User: The target is LacA, a subunit of galactose-6-phosphate isomerase from Staphylococcus aureus, and the binder is an 84-residue minibinder.

Target sequence: MAIIIGSDEAGKRLKEVIKSYLLDNKYDVVDVTEGQEVDFVDATLAVAKDVQSQEGNLGIVIDAFGAGSFMVATKIKGMIAAEVSDERSGYMTRGHNNSRMITMGSEIVGDTLAKNVVKGFVEGKYDGGRHQIRVDMLNKMC

Starting binder: GLAELIKKIMEMIQNGEDYDDDMYDLYQVGEYLADQGGKDAEIAEMIDRIAYFFVANADDDDDDPEVKAELYQKLKELYEFVQQ

Modelled complex:
Amino acid sequence: MAIIIGSDEAGKRLKEVIKSYLLDNKYDVVDVTEGQEVDFVDATLAVAKDVQSQEGNLGIVIDAFGAGSFMVATKIKGMIAAEVSDERSGYMTRGHNNSRMITMGSEIVGDTLAKNVVKGFVEGKYDGGRHQIRVDMLNKMC
Amino acid sequence: GLAELIKKIMEMIQNGEDYDDDMYDLYQVGEYLADQGGKDAEIAEMIDRIAYFFVANADDDDDDPEVKAELYQKLKELYEFVQQ
Repeated sequence: MAIIIGSDEAGKRLKEVIKSYLLDNKYDVVDVTEGQEVDFVDATLAVAKDVQSQEGNLGIVIDAFGAGSFMVATKIKGMIAAEVSDERSGYMTRGHNNSRMITMGSEIVGDTLAKNVVKGFVEGKYDGGRHQIRVDMLNKMC
Repeated sequence: GLAELIKKIMEMIQNGEDYDDDMYDLYQVGEYLADQGGKDAEIAEMIDRIAYFFVANADDDDDDPEVKAELYQKLKELYEFVQQ
């Protein structure tokens, strides 16, 4: 399992905080926007590509508010994503929605909250069962 | 087959067993039957309403006894229709 991470310029600082946290916790991290200046559309597309290249990969995209990256992610076939700004949404979307990508806003969440959201997301397990019915419905839409 | 799956879920409800994966299997049967027409399409429509009820009213850890009772009755109605 690799954690694929990316950001636009506004999200870069928080992305680096998250990256350091994940590396300190021994995760395999791929930063697809390292050393680049891209907008959130390109950042989200790049993260999604690497997430979908291998089963079990998870993605994290940071922009100013999180909403733009989330909107991009919802237009990518087979990608289930959530814009999250609280710890409960982070782990619940992993467990109940089989979300493989979360988006966050660097102007919305502070460093400690962001790390706690990420912790819940990457440690979470998809529960399957009844939740797969709604996941299948979402995947039929695009 | 389908009748056996419905009956299995009904028994699992009564026995307090975890029927989530079996409900997903039922949903998938309904998706297949929707393309077949006739009585099969009617069965598919009943399954879809049951699956909708299930996901709209189900809890993470354990279903409410009233939800279980209603689910059981919906499955019983489906079982009886399938057997006609």

What site does the binder occupy?

Reply: It covers a mostly helical stretch of the target from Gly129 to Lys140, where hydrophobic Ile133 lies among charged residues, with Arg88 and His96 nearby. The structures and binding effects here are model predictions, so experiments might show something different.

From the binder's second helix, Tyr24 and Tyr27 lie against target Ile133, while Asp20 and Glu31 form salt bridges with target Arg130 and Lys140, respectively. Phe54 and Val55 on the third helix also meet Ile133, and the following loop runs past Arg130. Each round is compared with the parent sequence, meaning the best design so far.

User: What does the replacement D21N do?

Reply: Computed binding goes up slightly. Asp21, on the binder's second helix, only grazes target Gly129, whereas Asn21 forms a hydrogen bond with its backbone. An amide can donate a hydrogen bond and a carboxylate cannot, which may explain the gain. D21N joins the parent sequence.

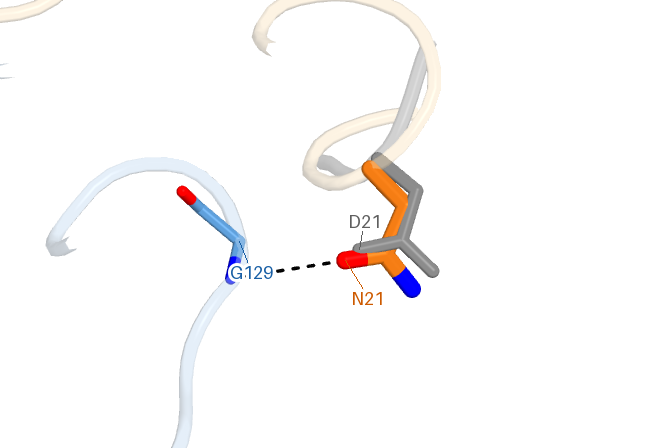
D21N beside target Gly129, with the old side chain in gray, the new one in orange and the target in blue. The close-ups each come from a single predicted structure, whose polar contacts are dashed; the text counts only contacts that most of the models share.

User: What about A58V?

Reply: The design is less likely to bind, by the model, so Ala58 stays. This binder loop residue rests against target Arg130. Valine makes a backbone hydrogen bond to that arginine instead, and binder Phe54 and Asp60 gain polar contacts. However, binder Asp20 and Asp63 lose their salt bridges to Arg130, so the rearrangement may cost more than it returns.

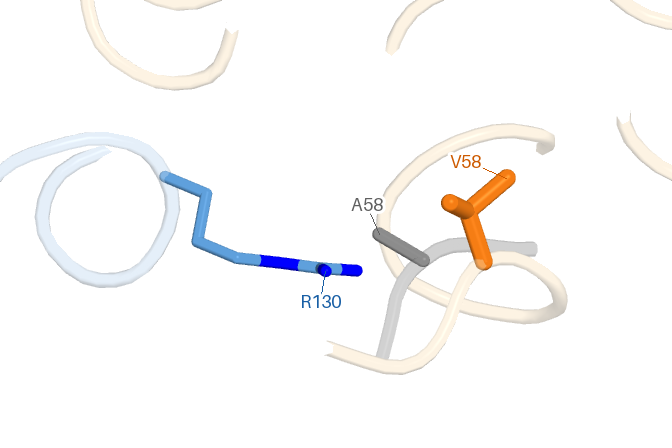
A58V with target Arg130.

User: And D60L, in the same loop?

Reply: Computed binding goes down slightly, and the replacement is dropped. Binder Asp60 touches target His96 and hydrogen bonds to it, while leucine finds no lasting partner. Binder Phe54 also leaves target Ile133, and the loop's salt bridge to target Arg130 passes from Asp63 to Asp62. A polar side chain probably suits this edge of the site better.

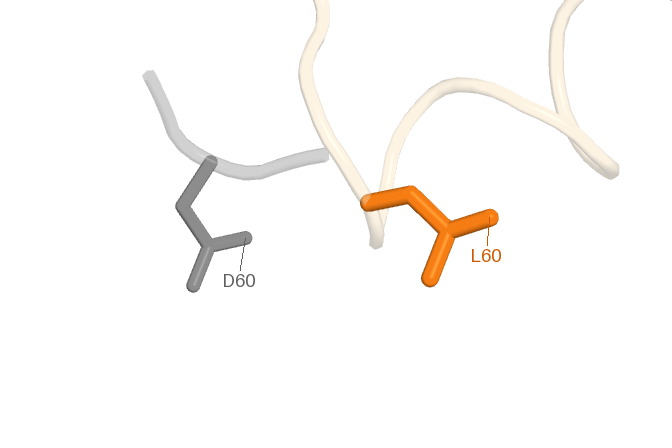
D60L, with the old binder laid onto the new pose and no target residue near enough to draw.

User: How do D25T and F54L fare together?

Reply: They leave computed binding about level, and the parent sequence stands. Position 25, on the binder's second helix, has no stable target contact with either side chain. On the third helix, Phe54 spans target Arg130 and Ile133, while the smaller leucine reaches only Arg130. The aromatic ring appears dispensable, at least in this pairing.

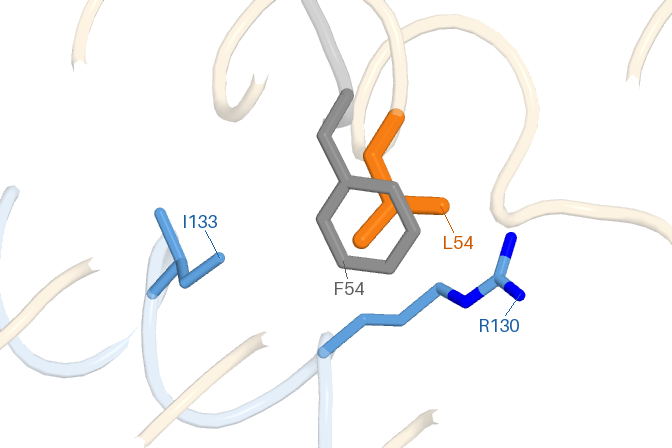
F54L with target Arg130 and Ile133.

User: What happens with E11D, I13V and E31Q?

Reply: By the model, the design is about as likely to bind as before, and none is kept. Positions 11 and 13, on the binder's first helix, do not engage the target. Gln31 exchanges the salt bridge to target Lys140 for a hydrogen bond, suggesting that a neutral polar partner can serve there. Meanwhile, binder Tyr27 loses its hydrogen bond to that lysine, and binder Asp60 pairs with target Arg88.

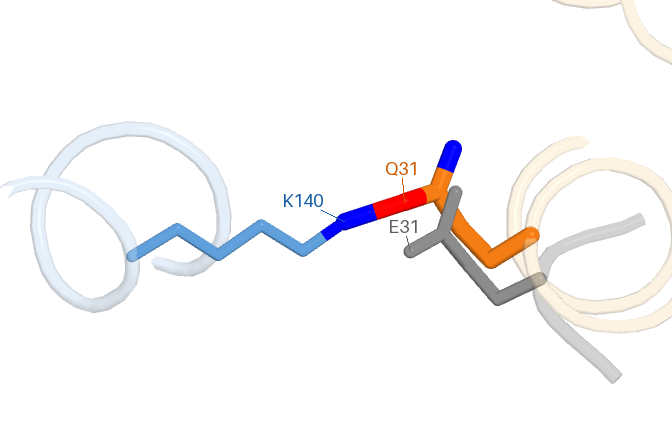
E31Q with target Lys140.

User: What does A58W do?

Reply: Computed binding hardly moves, so alanine remains. Tryptophan extends beyond target Arg130 to lie against His96 and His131, hydrogen bonding to the latter. Binder Phe54 loses target Ile133, and binder Asp62 takes over from Asp63 at Arg130. The added contacts may simply be offset by these shifts.

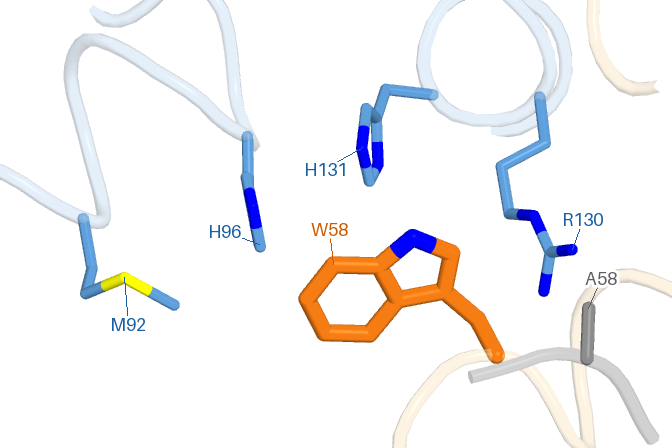
A58W among target Met92, His96, Arg130 and His131.

User: How does a round with Y24L, Y52F and D62N turn out?

Reply: Computed binding goes down, and all three are discarded. Binder Tyr24 lies across target Gln132, Ile133 and Asp136, with a hydrogen bond to Asp136. Leucine, shorter and lacking a hydroxyl, loses Asp136 altogether. On the binder's third helix, Y52F gives up contact with target Met137, while loop position 62 has no steady partner before or after. Binder Tyr27 and Asp63 also lose polar contacts. The missing bond to Asp136 is a plausible cause, but this round cannot separate the replacements.

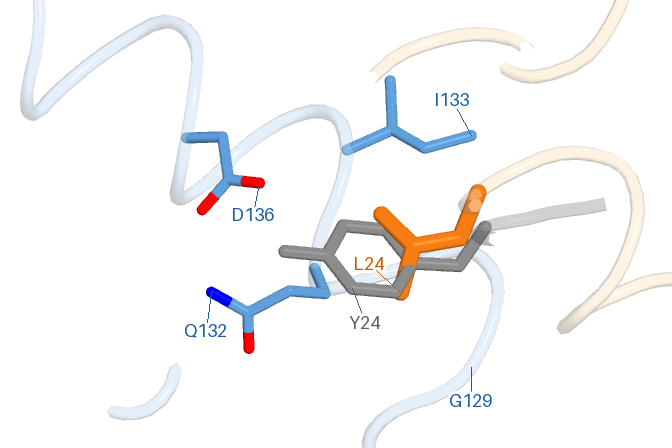
Y24L with target Gly129, Gln132, Ile133 and Asp136.

User: And A58Y?

Reply: The model finds the design roughly as likely to bind as the parent sequence, which is retained. Tyrosine keeps the contact with target Arg130 and adds packing and a hydrogen bond at Arg134. As with tryptophan, binder Phe54 leaves target Ile133, and binder Asp62 replaces Asp63 at Arg130. Since both large rings are tolerated, valine's trouble is unlikely to be size. Its branching next to the backbone may suit this loop poorly.

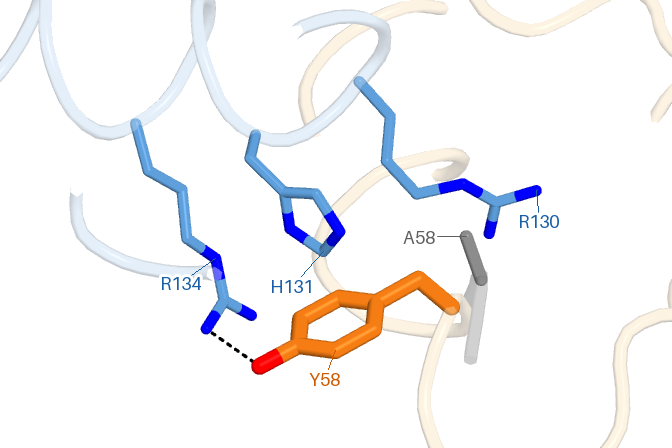
A58Y with target Arg130, His131 and Arg134.

User: What comes of Q36K, V55I and A56T?

Reply: This design is more likely to bind, by the model, and all three enter the parent sequence. On the binder's third helix, Ile55 sits against target Ile133 and Arg134 and makes a backbone hydrogen bond to Arg134, just as valine does. Position 56 still only brushes Arg134, loop position 36 has no lasting target contact, and binder Ala58 eases away from target Arg130. Isoleucine's extra carbon may fit the hydrophobic surface more fully, but the contacts do not explain the gain or assign it to one replacement.

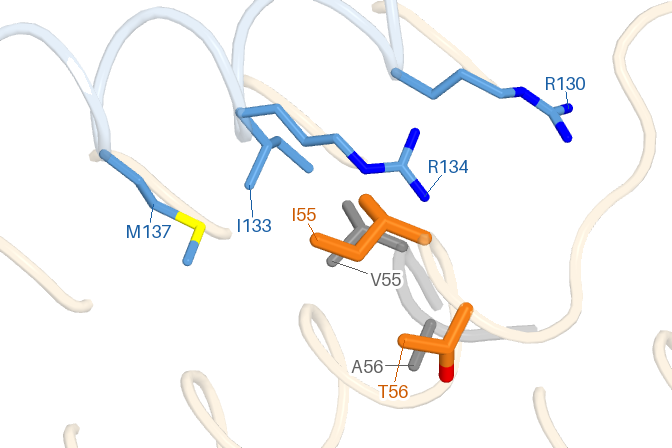
V55I and A56T with target Arg130, Ile133, Arg134 and Met137.

User: What about Y19F with A58V?

Reply: Computed binding goes down, and neither is adopted. Position 19, on the binder's second helix, has no steady target contact either way. Ala58 now only skims target Arg130, and valine makes a backbone hydrogen bond to it. Binder Phe54 and Asp60 gain contacts again, while binder Asp20 again loses its salt bridge. Given its earlier result, valine is the likelier cause.

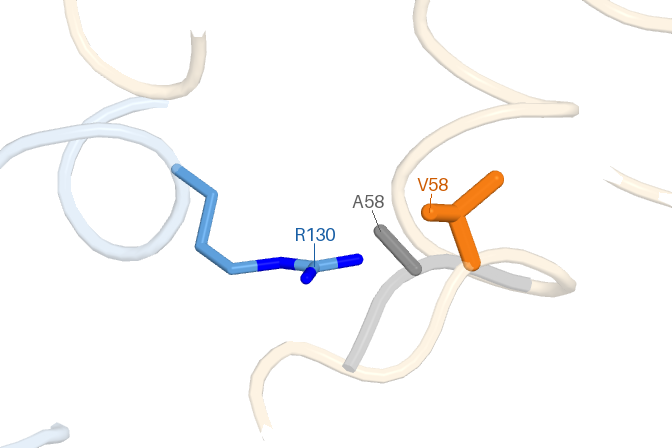
A58V beside target Arg130.

User: And A58V alone on this parent sequence?

Reply: By the model, it is less likely to bind, so Ala58 stays. Valine therefore carries a penalty without Y19F. This time it only skims target Arg130, like alanine, and the contact lost is between binder Phe54 and target Ile133. No single lost contact explains every valine result, so an awkward loop shape remains only a possibility.

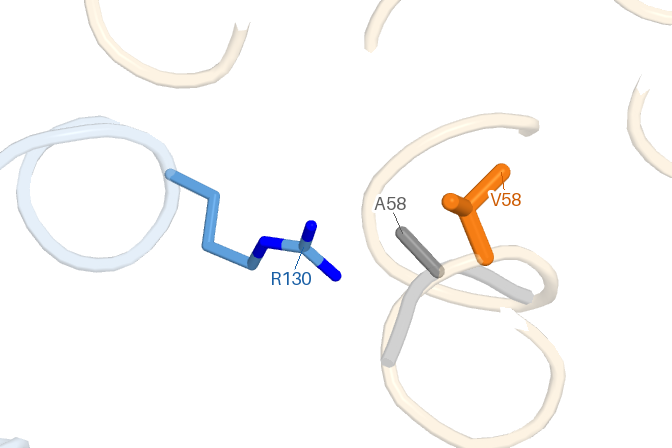
A58V and target Arg130.

User: What do N21D, K36Q and I55V do?

Reply: Computed binding goes down with these reversions, and the parent sequence holds. Contacts change little: either residue at binder position 21 only grazes target Gly129 in this comparison, position 36 stays unengaged, and Val55 keeps isoleucine's partners. Binder Ala58 settles back against target Arg130. The contacts offer no clear reason, but Thr56, the only replacement left, evidently cannot sustain the gains alone.

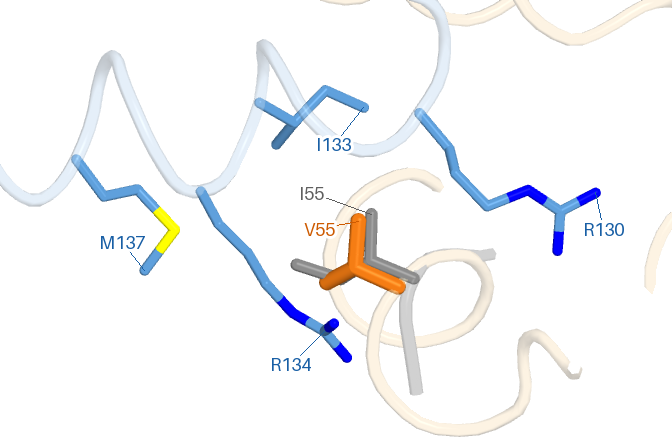
I55V with target Arg130, Ile133, Arg134 and Met137.

User: How about I55V with T56A?

Reply: The pair makes the design less likely to bind, by the model, and is set aside. Both positions keep their target contacts. Binder Tyr52, Asn57 and Ala58 gain contacts, while binder Tyr27 loses its hold on target Asp136. Lys36 is still present, so it seems insufficient for the earlier gain. This round and the previous one share I55V, which points toward isoleucine without isolating it.

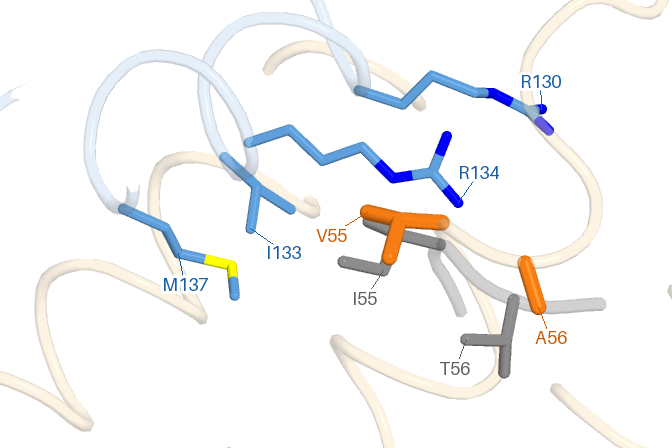
I55V and T56A with target Arg130, Ile133, Arg134 and Met137.

User: What happens with Y24L and I55V?

Reply: Computed binding goes down, so neither is carried forward. Binder Leu24 still meets target Gln132 and Ile133 but loses the packing and hydrogen bond at Asp136, which binder Tyr27 also leaves. Val55 retains isoleucine's partners. New contacts from binder Glu31, Asn57 and Ala58 apparently do not compensate, and either replacement could contribute to the decline.

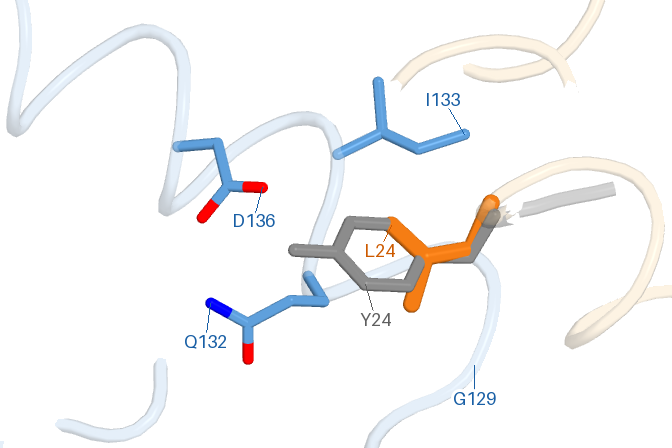
Y24L near target Gly129, Gln132, Ile133 and Asp136.

User: And Y24T, Y27D and F54D?

Reply: The design is far less likely to bind, by the model, and is rejected. In the parent sequence, all three aromatic rings touch target Ile133, and both tyrosines reach target Asp136. The variant cannot be placed reliably on the target, so its contacts are unknown. Small polar or charged side chains probably strip away the hydrophobic cover around Ile133, and binder Asp27 might also repel Asp136.

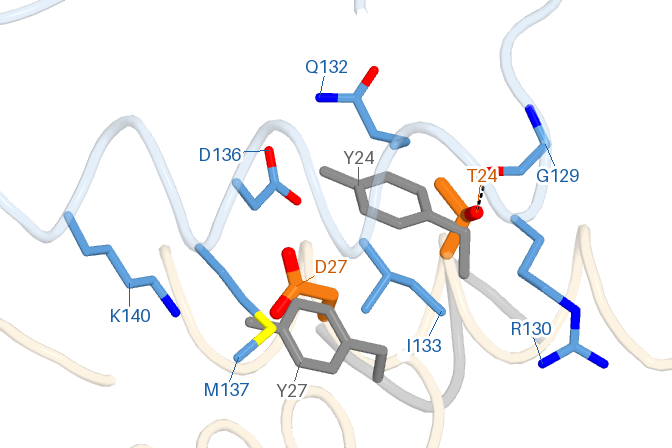
Y24T and Y27D with target residues including Gln132, Ile133, Asp136 and Lys140.

User: What about Y24L with A58V?

Reply: Computed binding goes down, leaving the parent sequence unchanged. Binder Leu24 now lies against target Gly129 and Gln132, without tyrosine's contacts at Ile133 and Asp136. Binder Val58 and Phe54 gain backbone hydrogen bonds to target Arg130. Valine is unfavorable by itself, so leucine's share of the loss is uncertain.

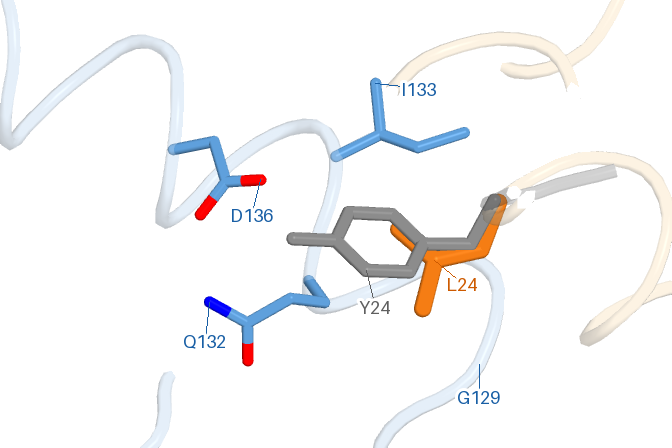
Y24L alongside target Gly129, Gln132, Ile133 and Asp136.

User: How do F54L and D59P fare?

Reply: Computed binding goes up, and both join the parent sequence. Binder Leu54 keeps target Arg130 but gives up Ile133. In the loop, Pro59 loses aspartate's backbone hydrogen bond to Arg130 and only brushes that residue and target His96. Binder Asn57 gains a backbone hydrogen bond to Arg130, binder Asp60 forms a salt bridge with target Arg88, and binder Tyr27 leaves target Asp136.

Proline restricts the backbone and may hold the loop in a useful shape. The earlier neutral round containing F54L fits that reading, but neither replacement is tested alone.

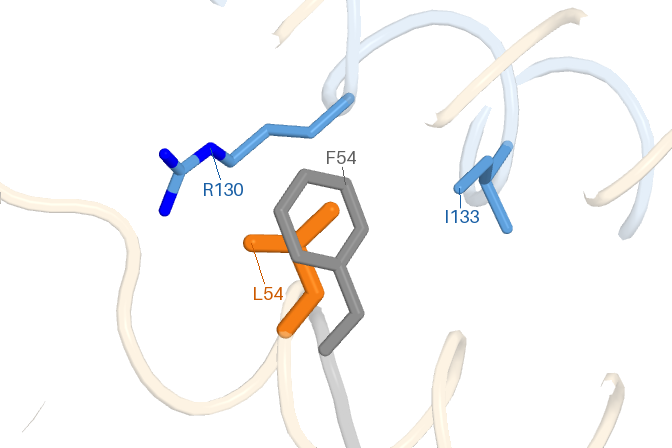
F54L beside target Arg130 and Ile133.

User: Which design is best overall?

Reply: It is the one carrying D21N, Q36K, F54L, V55I, A56T and D59P. By the model, it is far more likely to bind than the starting binder, with moderate confidence in its predicted interface.

Final binder: GLAELIKKIMEMIQNGEDYDNDMYDLYQVGEYLADKGGKDAEIAEMIDRIAYFLITNAPDDDDDPEVKAELYQKLKELYEFVQQ

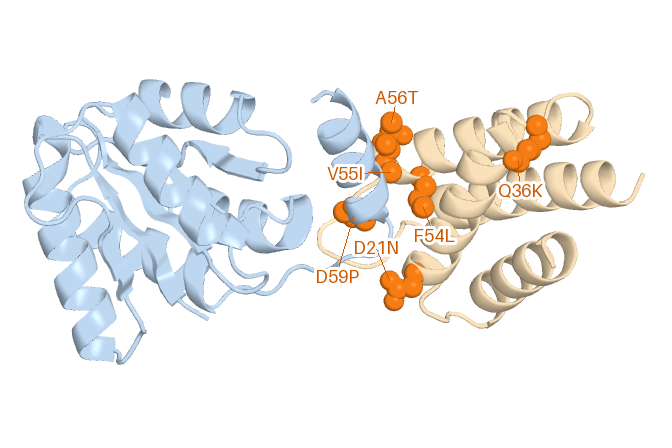
The final complex, with the target in pale blue, the binder in pale orange and side chains that differ from the start as orange spheres.

User: What does this target want from a binder?

Reply: The predictions favor hydrophobic cover over target Ile133, supplied by binder Tyr24, Tyr27 and Ile55. The tyrosines also hydrogen bond to target Asp136 and Lys140, respectively. Support for these three residues comes from combined replacements, and leucine is enough at binder position 54.

Around that core, they favor polar partners: binder Asp20 and Asp63 for target Arg130, binder Asp60 for target Arg88, and binder Asn21 for the backbone of target Gly129. Glutamate or glutamine at binder position 31 can meet target Lys140. In the binder loop, Pro59 is favored together with Leu54, and alanine suffices at 58, where large rings add contacts without raising computed binding.

On the binder, the predictions argue against valine at 58, mildly against leucine at 60, and tentatively against leucine at 24 or valine at 55. Their strongest warning is against making positions 24, 27 and 54 small and polar all at once.